# Designing a minibinder for a DUF3833 domain-containing protein

The target is a DUF3833 domain-containing protein from Aurantimonadaceae, and the sequence shown may be one domain of it. DUF stands for "domain of unknown function".

Target sequence: MRRAAGAGLALLLALAGGCARPPDPSPGGFSVPAFFEGASVSKGTVKVALVSTTAFTARFEGVRKGSSLVLDERFLFEDGPRLQRWRLTEVSPGVYRGTVETQGEGERLAPPVPVEGRATRDGAVLVYDGIAPGGGGTRLGFRHVMTARPDGTVSNHVTVSKFGLPIATSAVVFAKTAAALDAAPPP

The binder is a 65-residue minibinder. Each mutant below is built on the running best, meaning the best design so far, and is compared with it.

Starting binder sequence: MSKKERAEEFLKFFEYIVENPKKYGDLEELYEFFEMIKKIFEKNMPEYLPSFLDLFEEFKRKYKR

This is the structural model for those sequences.
């Protein structure tokens, strides 16, 4: 069974201030490394098979080096914390590549899996095949659709599937501070 | 979509897997997937779990490992 990732053509954006070859911003103005550099926070829900909804939060710590970002996402679920570690590089304007390492049922992060992503007009899309945070070893397809909002927050809608069968969805809001998160509209 | 419709969607999908597993993946991956969905039925749709277990038992009889 094969899956084809969707592709689109990203428009190049130059940095204000005259750099010869700026890595930011991406087309549409939203930059994943710029948003997640430093601290950020989220709240969201996951809905399994349309019948079960659970809430979670996460704290983020991102370190940006040039066109690359190392981002730790520390989930807090009802059954405890889980870590997901992203390593993303903007390899050309609006094109992201990298890896994600996800903590499953045990204490260790699973081996890294490749991530592909692209800027969109209003945000970004990231896709990968990996395990769920807190989950077993089954590889699932994850598609994150992020949309930047006028208040500076970001919505993130996630679809989780296997072999084309939808397994779960998630709706999340990201913000740079807890105050902004508390004031944010729903995802 | 109602819980019933969702359960029927999962059951139908797994019927296709039992009929032609090579179309979807290797056996180890498919066994793991059956185990994951079993847990989803147990927690979220337990009234449909017996139907899913019938498919899983058929799969185990037809395809070892």

Every structure and every outcome here is computed, not measured.

## The site on the target

The site is mostly greasy. Target strands supply Val48, Val51, Leu140, Leu165, Pro166 and Ile167, and loops add Ala49, Leu50 and Phe163. The polar features are few: Ser52, Thr138 and the positively charged Lys162.

The starting binder covers this surface with two helices and the loops that follow them. On helix 1, Lys3 lies against target Val51, Arg6 against Ala49, Leu50 and Pro166, Phe10 against Ala49 and Leu165, and Phe13 against Phe163 and Leu165. Tyr24, in the loop between the helices, meets Phe163. On helix 2, Glu29 forms a salt bridge with Lys162, Leu30 touches Phe163, and Phe33 and Met36 cover the ground between Lys162 and Ile167. Farther along, Ile40 reaches Val48 and Asn44 hydrogen-bonds to Ser52.

## Tyr24Glu and Asn44Ser

This mutant carries Tyr24Glu in the loop and Asn44Ser near the end of helix 2. It ranks lower than the starting design, which stays the running best. Tyr24 rests on target Phe163, whereas Glu24 has no lasting contact with the target. Ser44 keeps the hydrogen bond to Ser52 but now leans on Val51. The backbone hydrogen bond from binder Glu32 to Thr138 also disappears. A likely reason is that a charged glutamate is a poor replacement for an aromatic ring beside Phe163, though the two mutations are not separated.

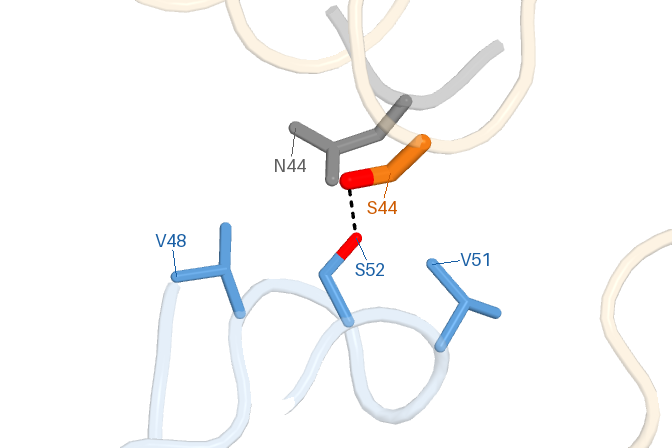
Asn44Ser near target Val48, Val51 and Ser52, with the old side chain in gray, the new one in orange and the target residues in blue. Only one of the repeated predictions is pictured each time, with dashes for its possible hydrogen bonds; a bond that most other predictions lack is treated as absent in the text.

## Arg6Tyr and Phe33Trp

Here Arg6Tyr changes helix 1 and Phe33Trp changes helix 2. The mutant scores far below the starting design, which remains the running best. Arg6 lies along Ala49, Leu50 and Pro166, and its side chain hydrogen-bonds to the backbone of Pro166. Phe33 covers Lys162, Phe163 and Ile167. With both replaced, the model cannot place the binder reliably, so there are no new contacts to interpret. Perhaps tryptophan is too bulky for the space phenylalanine fills, but the loss of Arg6 could matter as much.

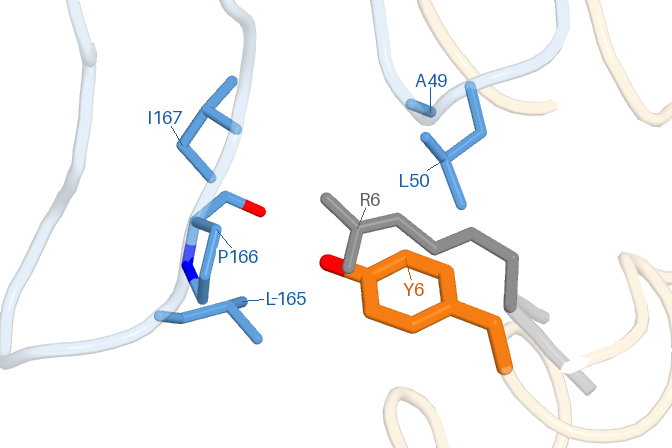
Arg6Tyr, laid onto the earlier design's pose, near target Ala49, Leu50, Leu165, Pro166 and Ile167.

## Phe13Val and Phe33Tyr

This mutant pairs Phe13Val on helix 1 with Phe33Tyr on helix 2. It is predicted to bind much worse than the starting design, so nothing is carried forward. Phe13 touches Phe163 and Leu165, and Phe33 spans Lys162, Phe163 and Ile167. Again the predicted placement is too uncertain to read contacts from. Tyrosine differs from phenylalanine by one hydroxyl, and that added polarity may be unwelcome at position 33. The smaller Val13 is an equally possible culprit.

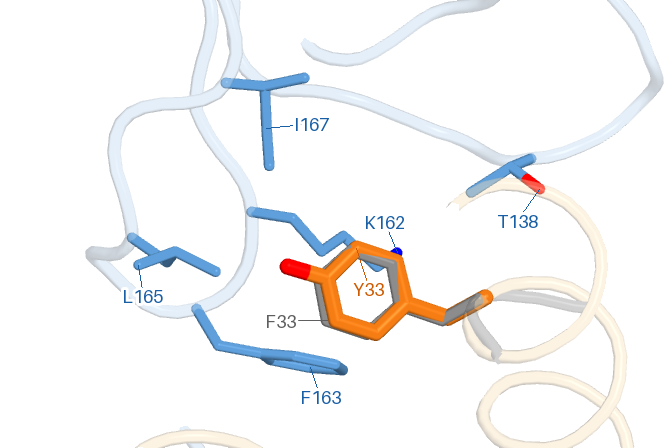
Phe33Tyr, laid onto the earlier design's pose, near target Thr138, Lys162, Phe163, Leu165 and Ile167.

## Phe10Val, Phe13Tyr, Glu29Val and Glu32Thr

Four mutations arrive together: Phe10Val and Phe13Tyr on helix 1, Glu29Val and Glu32Thr on helix 2. They are predicted to destabilize the complex severely, and the starting design stays the running best. Before the change, Phe10 and Phe13 share Leu165, Glu29 pairs with Lys162, and Glu32 makes its backbone hydrogen bond to Thr138. Afterward, no dependable binding pose emerges. One probable contributor is charge: valine cannot form a salt bridge with Lys162. How much each mutation costs is unknown.

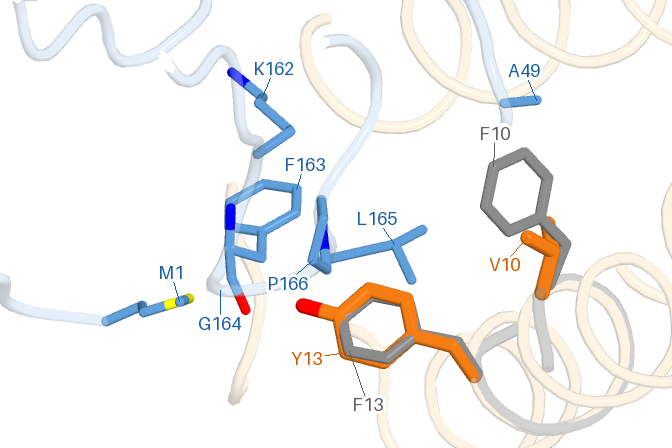
Phe10Val and Phe13Tyr, laid onto the earlier design's pose, near target Ala49, Phe163, Leu165 and Pro166.

## Phe33Val and Ile40Met

Phe33Val and Ile40Met both sit on helix 2. The mutant scores below the starting design, which is kept. This time the pose is readable. Val33 still touches Lys162 and Phe163 but no longer reaches Ile167. Met40 does the opposite, extending from Val48 to Ala49 and Ile167 as well. Binder Ile17 gains contact with Phe163, while the backbone hydrogen bond from Glu32 to Thr138 is lost. The smaller valine probably covers too little surface at position 33, and the extra reach of Met40 does not make up for the combined losses.

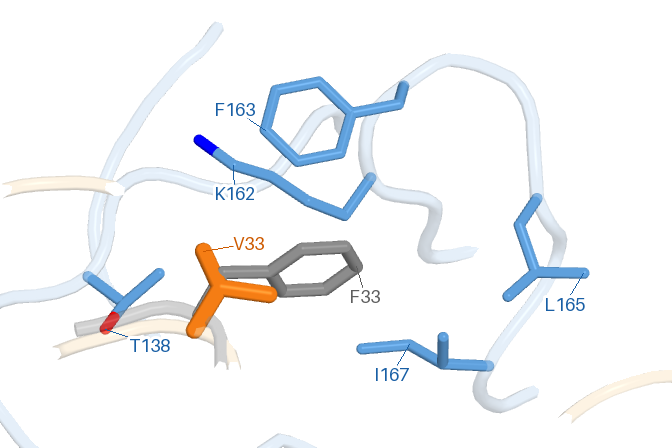
Phe33Val near target Thr138, Lys162, Phe163, Leu165 and Ile167.

## Tyr24Phe, Met36Phe, Asn44His and Arg65Gln

This mutant combines Tyr24Phe, Met36Phe, Asn44His and Arg65Gln. It ranks about level with the starting design, so the running best does not change. Phe24 stays on Phe163, and Phe36 covers the same three residues as Met36: Thr138, Leu140 and Ile167. His44 keeps the hydrogen bond to Ser52 and adds contact with Val48. Residue 65 has no lasting contact in either form. The backbone hydrogen bond from Glu32 to Thr138 goes missing. The near-tie is plausibly a matter of similar size and character, since the large side chains at 24 and 36 remain large and greasy.

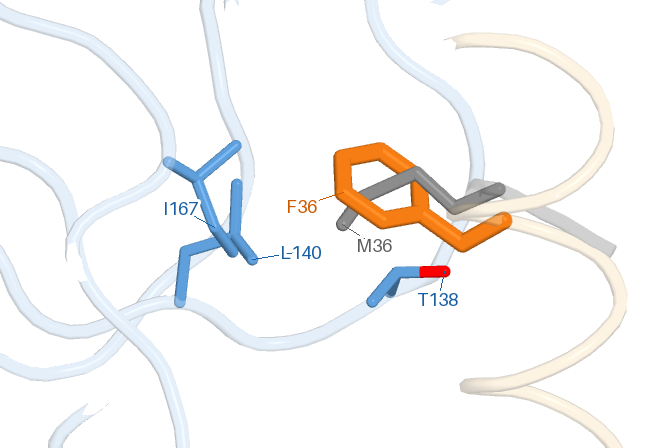
Met36Phe near target Thr138, Leu140 and Ile167.

## Phe10Tyr and Ile17Leu

Phe10Tyr and Ile17Leu both fall on helix 1. This mutant ranks higher than the starting design and becomes the running best. Tyr10 keeps the contacts with Ala49 and Leu165, and its side chain adds a hydrogen bond to the backbone of Pro166. Residue 17 has no lasting target contact before or after. There are losses too: Glu32's backbone hydrogen bond to Thr138 and Phe33's contact with Ile167. The gain may come from tyrosine keeping the aromatic ring while adding a polar group that finds a partner, although Ile17Leu has not been tested apart from it.

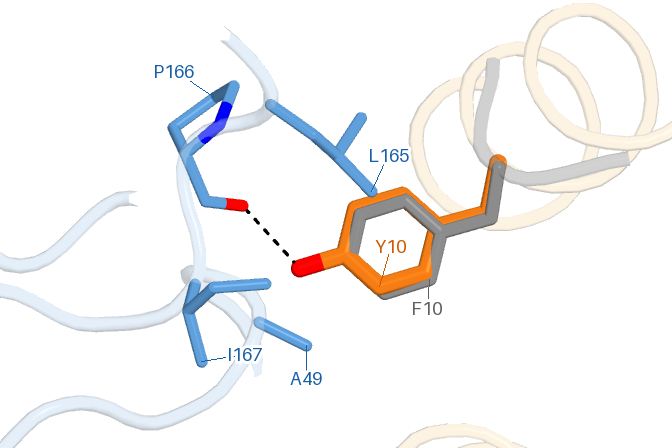
Phe10Tyr near target Ala49, Leu165, Pro166 and Ile167.

## Arg6Glu, Phe13His, Phe14Leu and Tyr24Phe

Built on the Tyr10 and Leu17 design, this mutant adds Arg6Glu, Phe13His and Phe14Leu on helix 1, and Tyr24Phe in the loop. It is predicted to bind far worse, and the running best is retained. Arg6 has been touching Ala49, Leu50 and Val51, with a side-chain hydrogen bond to the backbone of Ala49. Glu6 finds new partners, a salt bridge with Lys47 and a hydrogen bond to the backbone of Leu50, but gives up Val51. His13 still touches Leu165, Leu14 loses a marginal contact there, and Phe24 stays on Phe163. The whole pose shifts, and Met36 loses Thr138 and Leu140. That loss of greasy contact probably outweighs the new polar ones, but which mutation causes the shift is unclear.

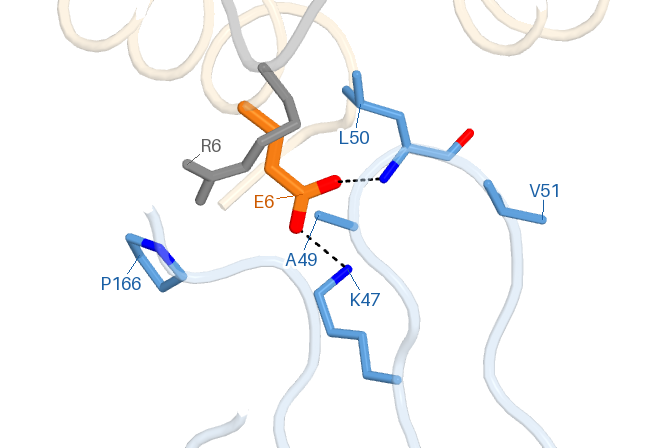
Arg6Glu near target Lys47, Ala49, Leu50, Val51 and Pro166.

## Lys22Glu, Tyr24Phe, Glu32Asp and Met36Phe

This mutant brings together Lys22Glu and Tyr24Phe in the loop, and Glu32Asp and Met36Phe on helix 2. It scores above the Tyr10 and Leu17 design and replaces it as the running best. Phe24 holds its place on Phe163, and Phe36 covers Thr138, Leu140 and Ile167 just as Met36 does. Asp32 is where the contacts change: Glu32 only grazes Gly137 and Thr138 in the previous design, while Asp32 hydrogen-bonds to Thr138. Residue 22 has no lasting contact either way. The shorter acid may suit Thr138 better, yet the improvement belongs to the set of four.

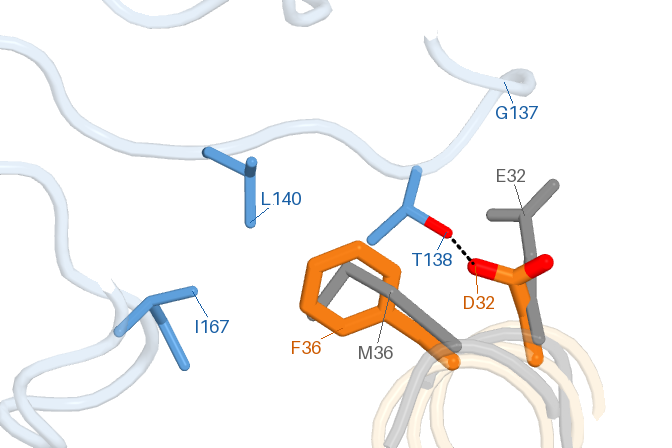
Met36Phe and Glu32Asp near target Gly137, Thr138, Leu140 and Ile167.

## Phe24Tyr, Gly25Ser, Glu29His and Phe36Ala

Four mutations change the new running best: Phe24Tyr, Gly25Ser, Glu29His and Phe36Ala. The result ranks far lower, and the mutant is dropped. Phe24 sits on Phe163, with Gly25 just brushing the same residue. Glu29 holds its salt bridge with Lys162, and Phe36 covers Thr138, Leu140 and Ile167. The model offers no trustworthy arrangement once all four change. Alanine is much smaller than phenylalanine, so Phe36Ala probably uncovers greasy surface, but losing Glu29's negative charge could also hurt.

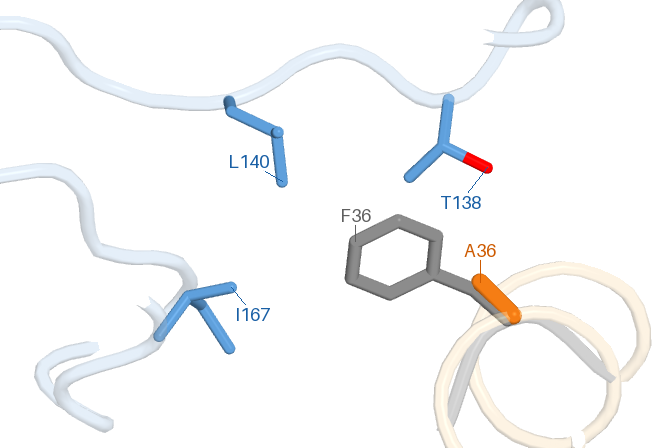
Phe36Ala, laid onto the earlier design's pose, near target Thr138, Leu140 and Ile167.

## Tyr10Leu and Met45Ile

Tyr10Leu lies on helix 1 and Met45Ile in the loop after helix 2. Together they are predicted to weaken binding, and the running best stands. Leu10 keeps Leu165 but loses both Ala49 and the hydrogen bond to the backbone of Pro166. Ile45 makes only slight contact with Val51, where Met45 sits firmly. Some contacts appear elsewhere: Arg6's side chain hydrogen-bonds to the backbone of Pro166, Phe33 reaches Ile167, and Asn44 lies against Ser52. Leucine has no polar group to replace tyrosine's hydrogen bond, which may account for part of the drop.

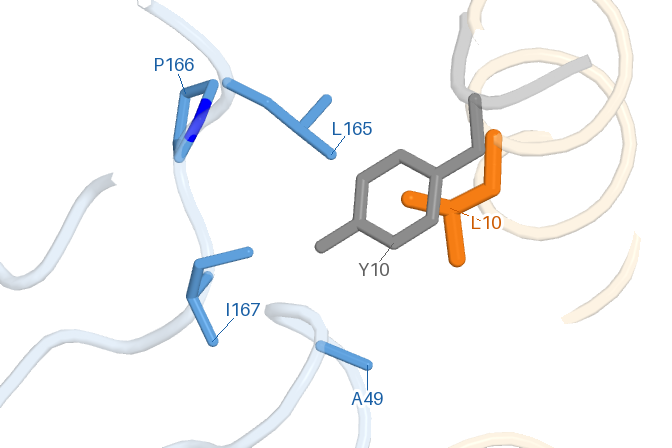
Tyr10Leu near target Ala49, Leu165, Pro166 and Ile167.

## Met1Ile, Tyr10Met, Phe24Tyr and Phe33Glu

This mutant carries Met1Ile, Tyr10Met, Phe24Tyr and Phe33Glu. It scores far below the running best, which is unchanged. Met1 has only a passing contact with Leu50, so the larger stakes lie elsewhere: Tyr10 on Ala49, Leu165 and the backbone of Pro166, Phe24 on Phe163, and Phe33 on Lys162 and Phe163. No reliable pose is predicted for the mutant. Putting a charged glutamate where an aromatic ring meets Phe163 is a likely source of trouble, though not the only candidate.

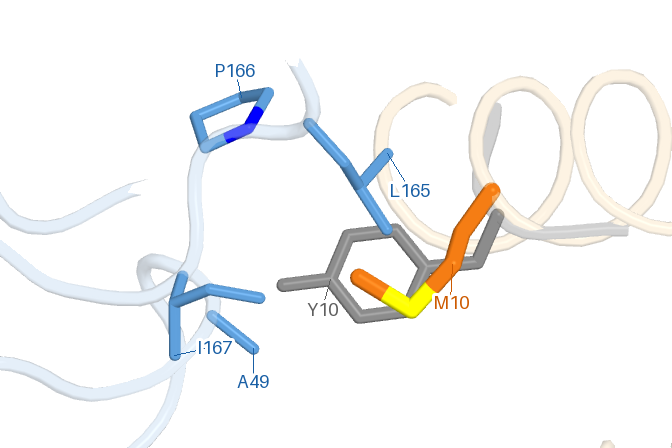
Tyr10Met, laid onto the earlier design's pose, near target Ala49, Leu165, Pro166 and Ile167.

## Lys3Leu and Phe24Trp

Lys3Leu sits near the start of helix 1 and Phe24Trp in the loop between the helices. The pair is predicted to destabilize the complex strongly, so the running best carries on. Lys3 lies along Val51, and Phe24 meets Phe163. The mutant's position on the target is too uncertain to say what replaces those contacts. Tryptophan is larger than phenylalanine and may not fit beside Phe163, but the data do not separate it from Lys3Leu.

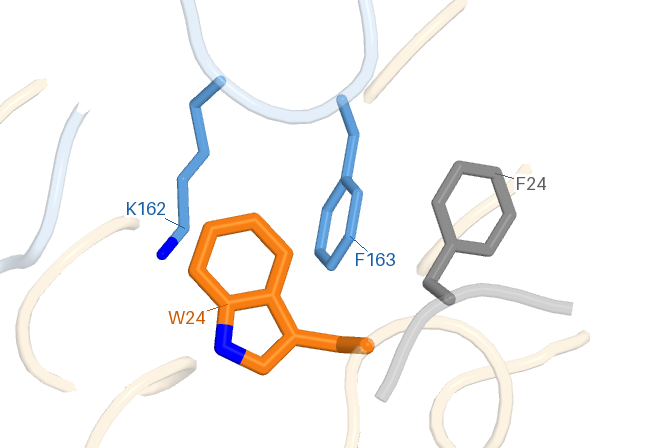
Phe24Trp near target Lys162 and Phe163.

## Glu9Ile, Tyr10Leu, Leu30Arg and Ile40Lys

Glu9Ile and Tyr10Leu change helix 1, while Leu30Arg and Ile40Lys change helix 2. The mutant ranks far below the running best, which is kept. The pose moves. Ile9 and Leu10 both end up on Leu50, so position 10 loses Ala49, Leu165 and its hydrogen bond to the backbone of Pro166. Arg30 scarcely meets Phe163, and Lys40 trades Val48 for Val51. Glu29's salt bridge with Lys162 breaks, even as Asp32 gains a backbone hydrogen bond to Thr138. Two new positive charges on a greasy face are a reasonable explanation, shared with the other changes.

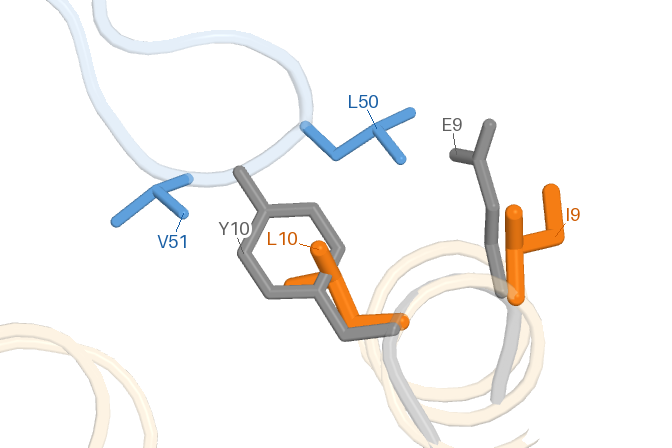
Tyr10Leu and Glu9Ile near target Leu50 and Val51, with the old binder laid onto the new pose.

## Tyr10Phe, Phe24Tyr, Asp32Glu and Phe36Met

This mutant makes Tyr10Phe, Phe24Tyr, Asp32Glu and Phe36Met, returning four positions to their starting residues. It is predicted to bind worse than the running best, which holds its place. Phe10 keeps Ala49 and Leu165 but loses the hydrogen bond to the backbone of Pro166. Glu32 only skims Thr138, where Asp32 hydrogen-bonds. Tyr24 and Met36 retain the contacts of the residues they replace. Phe33 gains Ile167 and Asn44 gains contact with Ser52. The simplest inference is that two lost polar interactions cost more than these gains return.

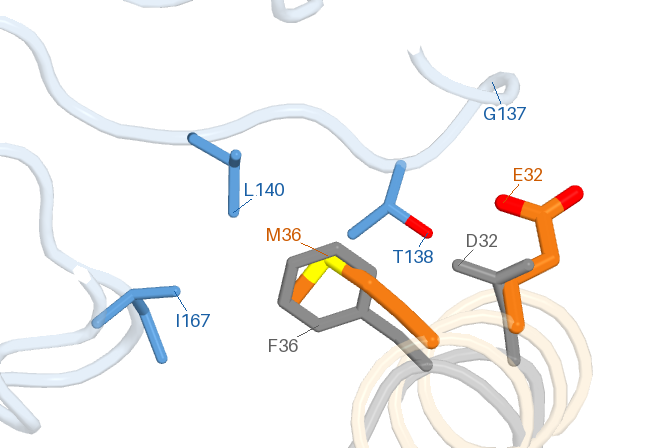
Phe36Met and Asp32Glu near target Gly137, Thr138, Leu140 and Ile167.

## Asn44Tyr and Met45Phe

Asn44Tyr and Met45Phe are neighbors at the end of helix 2 and the start of the next loop. The mutant scores about even with the running best, which is not replaced. Tyr44 gives up the hydrogen bond to Ser52 but spreads over Val48, Val51 and Ser52. Phe45 keeps Val51 and adds Ala49. Phe33 also picks up Leu165 and Ile167, while Ile40 lets go of Val48. Greater aromatic surface may be roughly balancing the lost hydrogen bond.

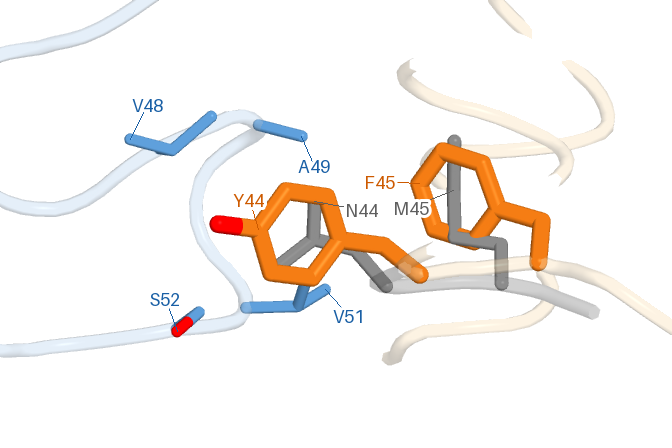
Asn44Tyr and Met45Phe near target Val48, Ala49, Val51 and Ser52.

## Glu9Gly, Leu30Arg, Asp32Pro and Asn44Tyr

Here Glu9Gly, Leu30Arg, Asp32Pro and Asn44Tyr are combined. The mutant is predicted to bind far worse than the running best, which remains in place. Gly9 loses a faint contact with Pro166. Arg30 has no lasting contact, whereas Leu30 rests on Phe163. Pro32 replaces Asp32's hydrogen bond with a backbone one to Thr138, and Tyr44 touches Val48 and Ser52 without hydrogen-bonding. Exchanging greasy Leu30 for a charged arginine is a probable weakness, but the share owed to each mutation stays open.

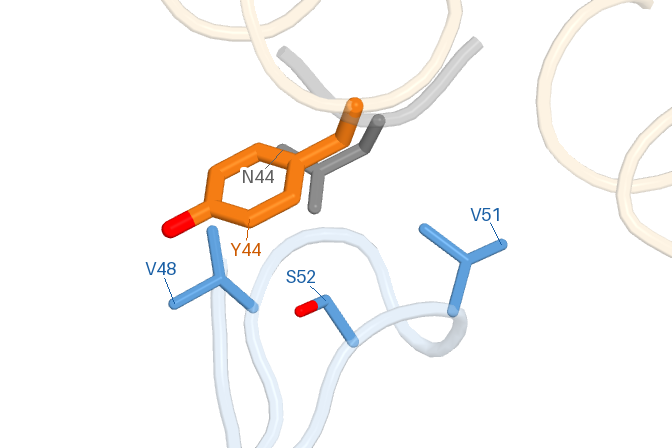
Asn44Tyr near target Val48, Val51 and Ser52.

## Glu9Arg and Phe13Leu

Glu9Arg and Phe13Leu both lie on helix 1. This mutant ranks far lower than the running best, so neither mutation is adopted. Arg9 makes fuller contact with Pro166 than Glu9 does, and Leu13 still touches Leu165. The one recorded loss is Glu29's contact with Phe163. These modest changes do not explain so large a drop.

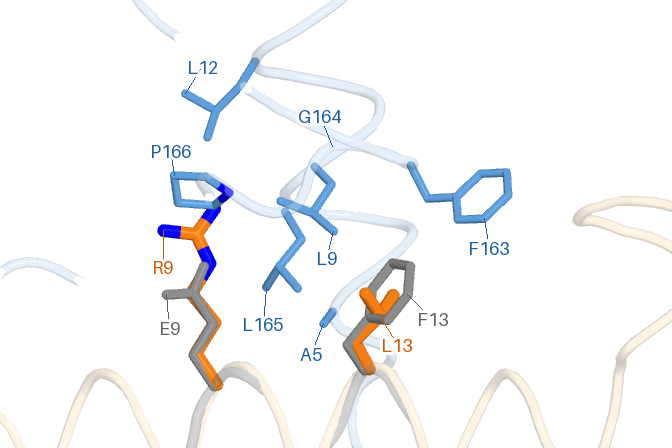
Phe13Leu and Glu9Arg near target Phe163, Leu165 and Pro166, with the old binder laid onto the new pose.

## The overall best design

The overall best is the mutant that added Lys22Glu, Tyr24Phe, Glu32Asp and Met36Phe to the earlier Phe10Tyr and Ile17Leu. It ranks higher than the starting design, and its interface is predicted with confidence.

Final binder sequence: MSKKERAEEYLKFFEYLVENPEKFGDLEELYDFFEFIKKIFEKNMPEYLPSFLDLFEEFKRKYKR

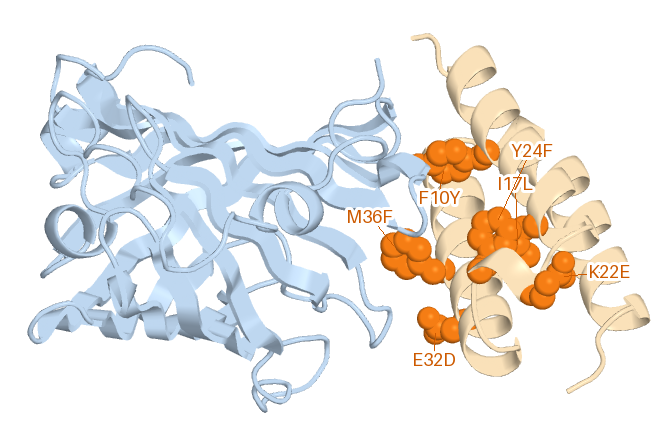
The whole final complex, with the target in pale blue, the binder in pale orange and the side chains that differ from the start as orange spheres.

## What this target wants from a binder

The predictions favor a greasy, largely aromatic face with a few well-placed polar groups. At position 10, they favor tyrosine: its ring meets Ala49 and Leu165 while its side chain hydrogen-bonds to the backbone of Pro166. Leucine, methionine, valine and a return to phenylalanine all appear in lower-ranked mutants, always with other mutations.

Around Phe163, the predictions favor phenylalanine at 24 and 33 and leucine at 30. Tyrosine at 24 keeps the contact, so its penalty is uncertain. Charge at 24, 30 or 33 is best avoided, as is tryptophan at 24 or 33, though each was tested only in company. Phenylalanine at 13 is also the safer choice, but its replacements were never isolated.

Position 36 needs a large greasy side chain to cover Thr138, Leu140 and Ile167. Phenylalanine and methionine both do so, while alanine appears only in a much poorer combination. Glutamate at 29 suits positively charged Lys162, and aspartate at 32 suits Thr138.

At the far end, isoleucine at 40 meets Val48. Position 44 is more tolerant: asparagine, histidine and, in one pairing, tyrosine hold their rank. Methionine or phenylalanine at 45 looks better than isoleucine. At the start of helix 1, keeping Lys3, Arg6 and Glu9 is the cautious course, since every mutant that changes them falls far behind, for reasons the contacts only partly reveal.